The target is a bacterial type II toxin-antitoxin system toxin of the RelE/ParE family.

Target sequence: MYELEWLPEAVEDLSRLDRPVAQRIFDKMRWLAENFEQVTPEPLRGEWRGVYKLRVGPYRVLYTVDRENRRITVHLVGHRRDVYRR

Starting nanobody, numbered sequentially along the chain: EVQLLESGGGEVQPGGSLRLSCAASGFISRNNPMSWYRQAPGKQREWVSTISYSGFALYAESVKGRFTISRDNAKNTLYLQMSSLRAEDTAVYYCATYERLKGSRFGGVEYYWGQGTLVTVKP

Structure prediction before any mutation:
Amino acid sequence: MYELEWLPEAVEDLSRLDRPVAQRIFDKMRWLAENFEQVTPEPLRGEWRGVYKLRVGPYRVLYTVDRENRRITVHLVGHRRDVYRR
Amino acid sequence: EVQLLESGGGEVQPGGSLRLSCAASGFISRNNPMSWYRQAPGKQREWVSTISYSGFALYAESVKGRFTISRDNAKNTLYLQMSSLRAEDTAVYYCATYERLKGSRFGGVEYYWGQGTLVTVKP
């Protein structure tokens, strides 16, 4: 089971969303962390190499994985149109 | 220099309550989210809760419903109200904040940690 960590930027990102949307994103990430060994993560390419995305409607959750320590770290949450420009 | 100082730890019986405090000083953005982590003996440090400057709070599933994070922005102080404590809550509790390392595209982060405060829930 993977530990889930939320970095400051990601917490601020969620705080700016409507609460039902933020809750849905948080719940999906928790589910991902709980089930990560059974999930095929979706990697990003290019300058985002080493980062993965989780899709939640029009939003993207950008996270990294430390397989040695079994930790998932959420870096950013944003609309698919904006998040990659950050 | 950023300094974080935890207090309020101690021994309690199962089902008991404690309130932890963390006083922050030094230069940090006063708008930074602040977090609690904990580390039990022989285990890795685990995330407990984070609160944004505006009061938006997230909790680890293991503590949801039992712990309440809060902050006093005027005093630059973070709190953790713990209730319904269990033996598995025994740990050193750490206050933390972060900043993203400059020059990293997807970002490493630099953590700032307090010294920790011990919470022991007696069997």

All structures and effects on binding described here are computed predictions, not laboratory measurements.

Under Tyr53Ser and Phe106Ile, the interface with the target is predicted to become stronger. In CDR2, Tyr53 only grazes the target's Glu12, whereas serine hydrogen-bonds to it through both backbone and side chain. In CDR3, Ile106 keeps the phenylalanine's contacts with the target's Trp48 and Val51 and trades Thr64 for His75 and Leu76. Either change could be responsible, and both enter the working design.

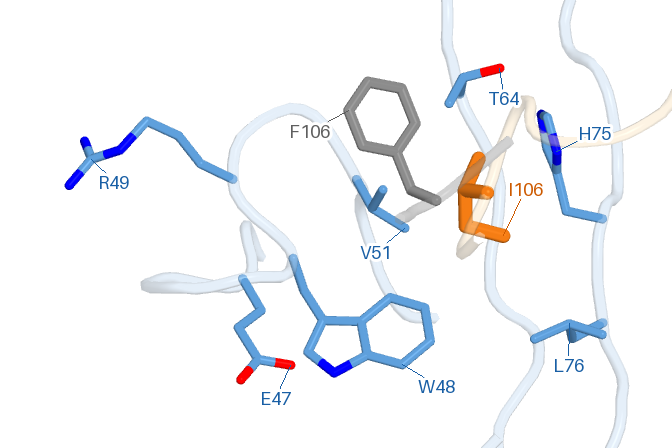
Phe106Ile, with the old side chain gray, the new one orange, and target residues including Trp48, Val51, His75 and Leu76 blue. Each close-up shows one of several predicted models, with close polar atoms joined by dashes; some don't hold up in repeat predictions, and the text doesn't count them.

Ser53Tyr with Tyr98Arg yields a binder expected to grip the target far less firmly than the working design. The mutant has no reliable pose, so its contacts are unknown. It gives up the serine bonded to the target's Glu12 and the ring resting on the target's Pro8, and either loss may matter.

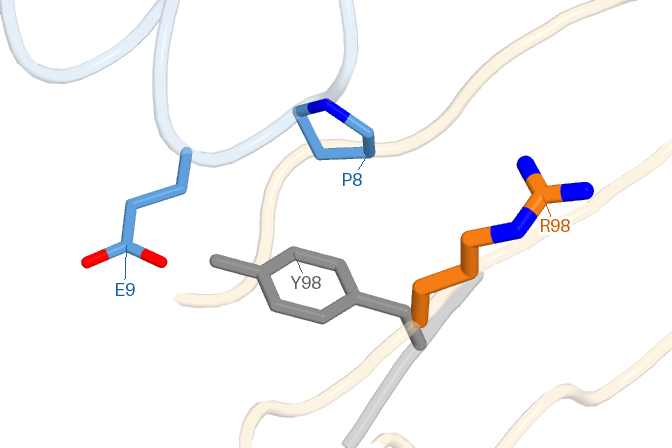
Tyr98Arg, laid onto the earlier pose beside the target's Pro8 and Glu9.

As long as Ser52Arg and Leu58Ile are included, the binder is predicted to fall far short of the working design. No dependable complex emerges. Ser52 normally lies against the target's Glu12, where arginine may be too bulky despite its complementary charge. Leu58 sits on the target's Trp6, Val11 and Phe26, a patch that may fit a differently branched side chain poorly.

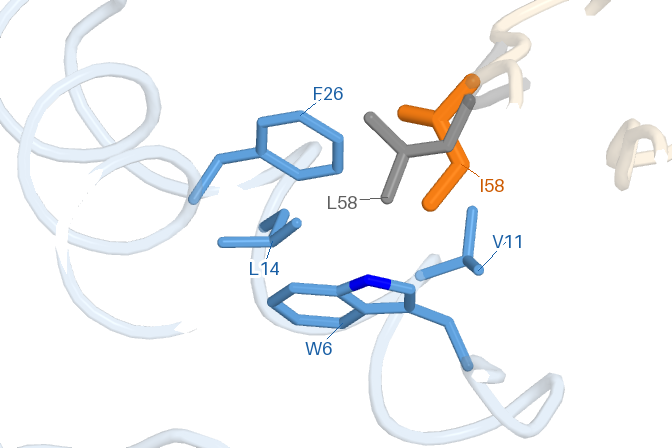
Leu58Ile among the target's Trp6, Val11, Leu14 and Phe26.

My read on Ser54Ile with Arg105Gly is probably no real difference in predicted affinity. Ile54 settles against the target's Ser15, which serine only brushes. Gly105 keeps a hydrogen bond to the backbone of the target's Arg86, but loses arginine's salt bridge to Glu47 and its packing against Trp48 and Arg86. Those contacts may be dispensable, or the two mutations may cancel. Neither is kept.

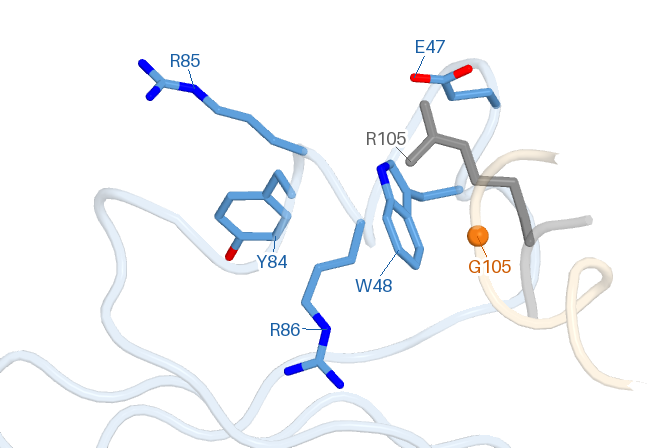
Arg105Gly near the target's Glu47, Trp48 and Arg86.

Under Lys102Asn and Arg105Pro, the modelled interface becomes stronger. Binder position 102 makes no lasting contact before or after. Pro105 retains only the contact with the target's Trp48, while the binder's Tyr98 gains packing against the target's Leu7 and hydrogen bonds to Glu9. Proline may stiffen CDR3 in a useful shape, though its effect is not isolated. Both mutations join the working design.

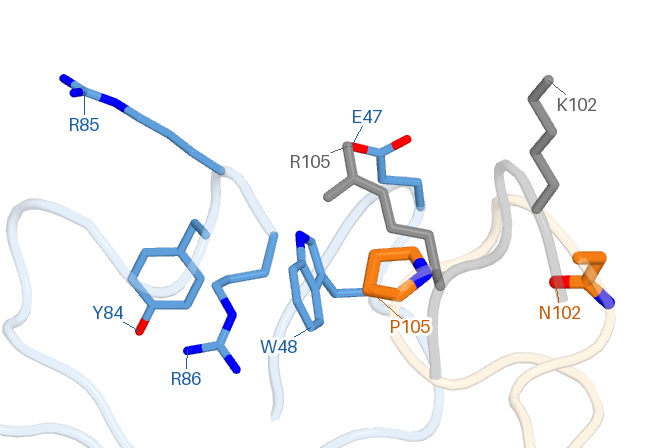
Arg105Pro and Lys102Asn, with the target's Glu47, Trp48 and Arg86.

Phe56Leu yields a binder predicted to hold the target less firmly than the working design. Phe56 spans the target's Val11, Leu14, Ser15 and Arg19, whereas leucine reaches only Leu14 and Ser15. The binder's Tyr98 and Arg100 also lose hydrogen bonds to the target's Glu9 and His75 respectively, so the cost may not be purely local.

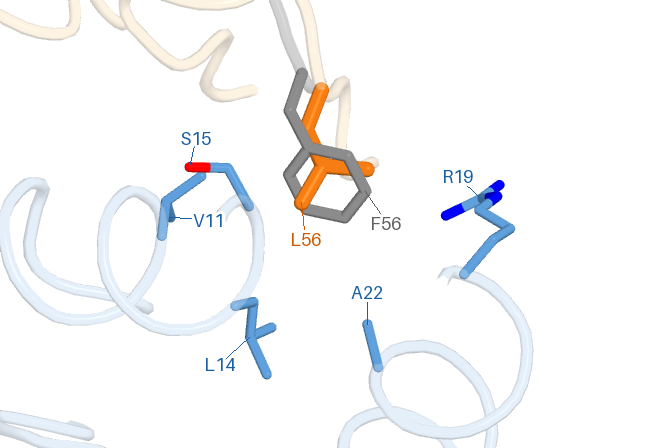
Phe56Leu beside the target's Val11, Leu14, Ser15 and Arg19.

With Ser52Lys and Tyr98Ile included, the binder is expected to underperform the working design by a wide margin. It cannot be placed on the target with confidence. Lysine may crowd the spot where Ser52 meets the target's Glu12, and isoleucine lacks the ring and hydroxyl with which Tyr98 engages the target's Leu7, Pro8 and Glu9.

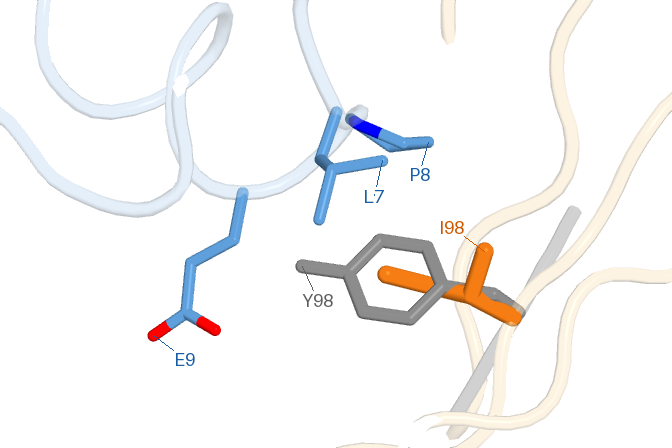
Tyr98Ile next to the target's Leu7, Pro8 and Glu9.

Leu58Phe with Pro105Thr reads as a probable large loss in computed affinity. Phe58 still touches the target's Val11 and Phe26 but exchanges Trp6 for Leu14, and the binder's Thr50, Ser52 and Phe56 all shed contacts, as though the larger ring displaces CDR2. Thr105 also loses proline's hold on the target's Trp48, so the blame cannot be assigned to one site.

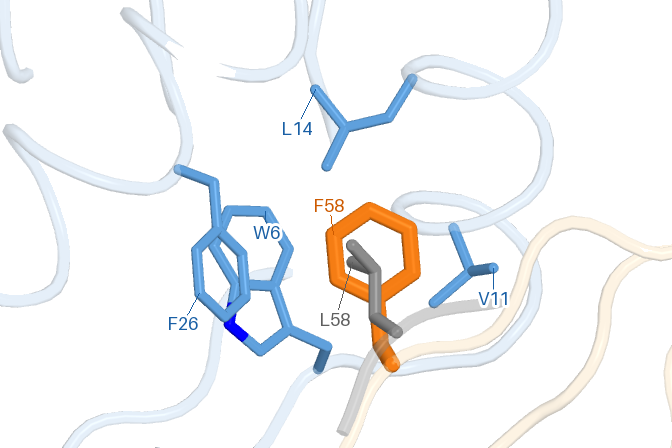
Leu58Phe among the target's Trp6, Val11, Leu14 and Phe26.

Under Arg100Ser and Ile106Tyr, the interface is predicted to become far weaker, with no trustworthy pose. Serine cannot replace Arg100's salt bridge to the target's Glu9 and is probably too short to reach His75. Tyrosine may also be too large or polar for the site Ile106 occupies among the target's Trp48, Val51, His75 and Leu76.

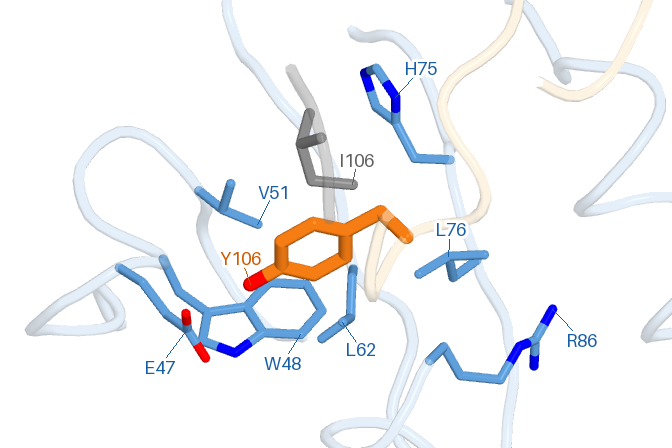
Ile106Tyr, laid onto the earlier pose near the target's Trp48, Val51, His75 and Leu76.

Leu101Arg yields a binder expected to grip about as firmly as the working design. Neither side chain has a lasting contact with the target. Elsewhere, CDR3 loses hydrogen bonds to the target's Glu9 and His75 while the framework gains contacts with its Glu5 and Arg71, changes that may offset each other. Leu101 stays.

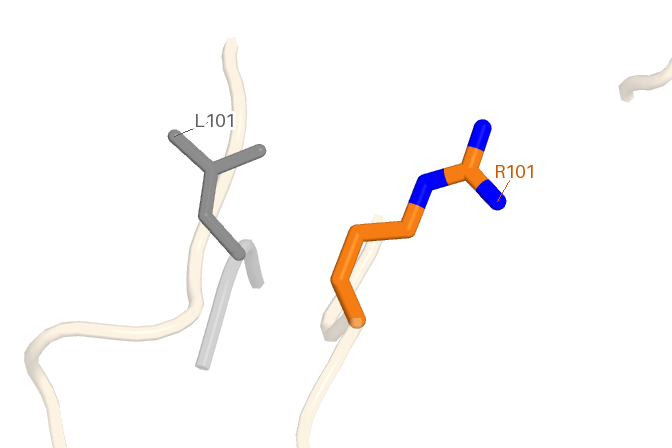
Leu101Arg, with no target residue close enough to be drawn.

As long as it carries Ile106Phe, the binder is predicted to underperform the working design. The restored phenylalanine keeps the target's Trp48, Val51 and Leu76 but misses His75. The binder's Arg100 also loses its bond to that histidine, and Tyr98 loosens its hold on the target's Leu7 and Glu9. This reversion isolates position 106 and suggests that the smaller isoleucine lets the surrounding loop seat better.

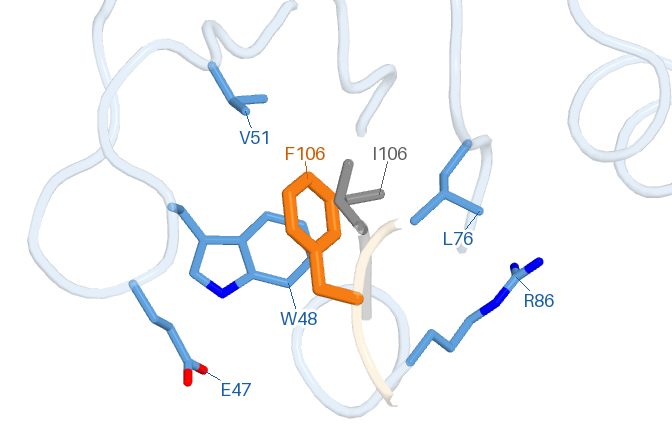
Ile106Phe, with the old binder laid onto the new pose near the target's Trp48, Val51 and Leu76.

My read on Phe56Glu is probably a large gain in predicted affinity. Glutamate touches only the target's Ser15, giving up Val11, Leu14 and Arg19. Nearby, the binder's Ser52 gains a hydrogen bond to the target's Glu12 as Ser53 loses its backbone bond there, and the binder's Met34 replaces Pro33 against the target's Pro8. Since leucine also trims this side chain and fares worse, smaller size alone is an unlikely explanation. A negative charge near the target's Arg19 may help, but no salt bridge appears, and the contacts do not fully explain the gain. Glu56 joins the working design.

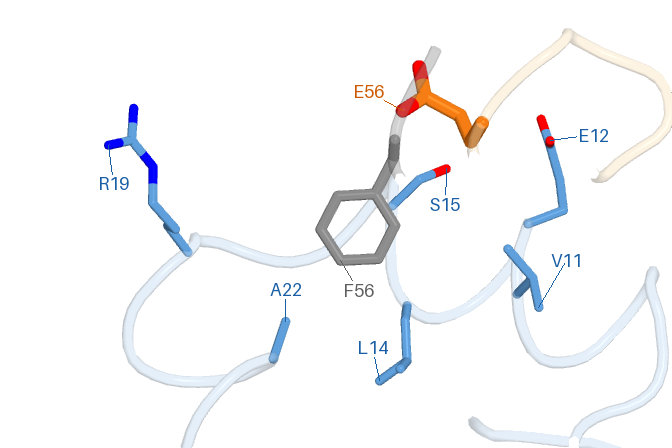
Phe56Glu beside the target's Val11, Glu12, Leu14, Ser15 and Arg19.

Under Ser52Val, the computed interface becomes far weaker, and no convincing pose remains. Ser52 fits against the target's Val11 and Glu12 and hydrogen-bonds to the latter. Valine removes the hydroxyl and adds bulk. A need for a small polar residue here would also fit the earlier mutants carrying arginine or lysine.

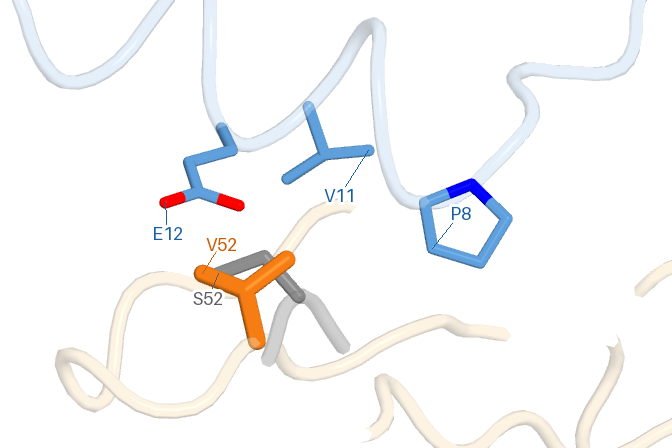
Ser52Val near the target's Pro8, Val11 and Glu12.

Ser54Phe yields a binder predicted to grip far less firmly than the working design. Ser54 now hydrogen-bonds to the target's Glu12, whereas phenylalanine lies against Ser15 and the binder adopts a different pose. The earlier mutant with Ile54 may have been tolerated because it had no such bond to lose, or because isoleucine is smaller.

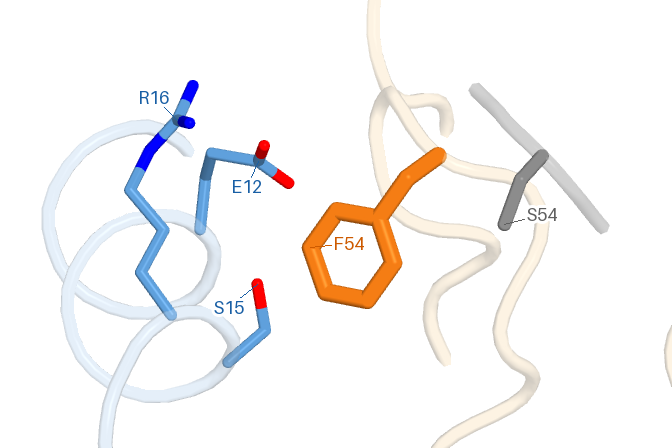
Ser54Phe, with the old binder laid onto the new pose by the target's Glu12, Ser15 and Arg16.

With Asn32Tyr included, the binder is expected to track the working design closely. This CDR1 position makes no persistent contact with the target as either residue, so the added ring apparently has nothing to engage. Asn32 stays.

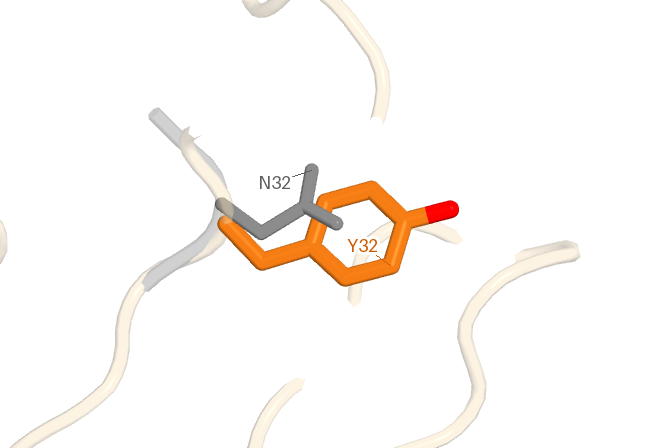
Asn32Tyr, with no target residue near enough to show.

Tyr98Val reads as a probable large loss in modelled affinity. Valine still touches the target's Pro8 but loses the packing against Leu7 and the hydrogen bond to Glu9. The binder's Thr50 and Ser52 also lose their bonds to the target's Trp6 backbone and Glu12. Alongside the mutants carrying arginine or isoleucine here, this suggests that the site needs tyrosine's reach, its hydroxyl, or both.

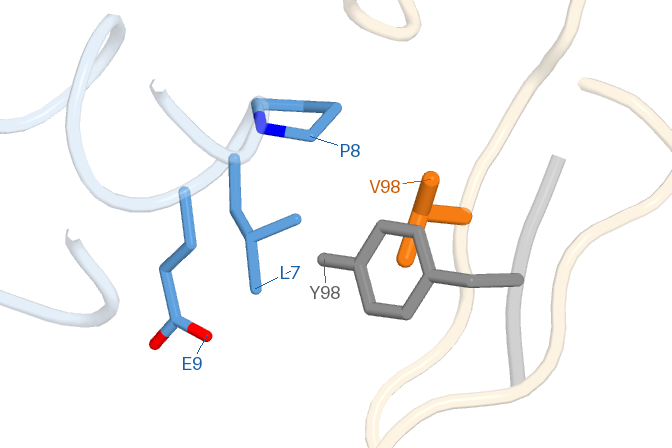
Tyr98Val next to the target's Leu7, Pro8 and Glu9.

The best design carries Tyr53Ser, Phe56Glu, Lys102Asn, Arg105Pro and Phe106Ile. It has a confidently modelled interface and is predicted to bind far better than the starting nanobody.

Final sequence: EVQLLESGGGEVQPGGSLRLSCAASGFISRNNPMSWYRQAPGKQREWVSTISSSGEALYAESVKGRFTISRDNAKNTLYLQMSSLRAEDTAVYYCATYERLNGSPIGGVEYYWGQGTLVTVKP

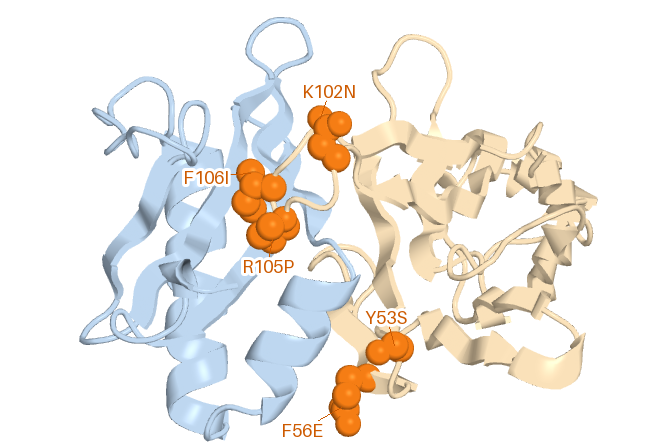
The whole final complex, with the target pale blue, the binder pale orange and side chains that differ from the start as orange spheres.

The predictions favor a binder that closely follows the target from Glu5 to Ser15. In CDR2, that means serines at 52, 53 and 54 around the target's Glu12, glutamate rather than phenylalanine or leucine at 56, and Leu58 on the target's hydrophobic Trp6, Val11, Leu14 and Phe26. In CDR3, they favor Tyr98 across the target's Leu7, Pro8 and Glu9, Arg100 paired with that glutamate, and compact nonpolar Pro105 and Ile106 against the target's Trp48. The preferences at 53, 58, 100 and 105 rest only on paired mutations.

The binder's framework adds Tyr37 and Tyr111 at the target's Glu5, Trp47 at its Trp6, and Glu61 at its Arg30, all untested by mutation. Binder positions 32 and 101 appear to offer little. The predictions argue against added bulk at 52, aromatic rings at 54 or 106, and replacing Tyr98.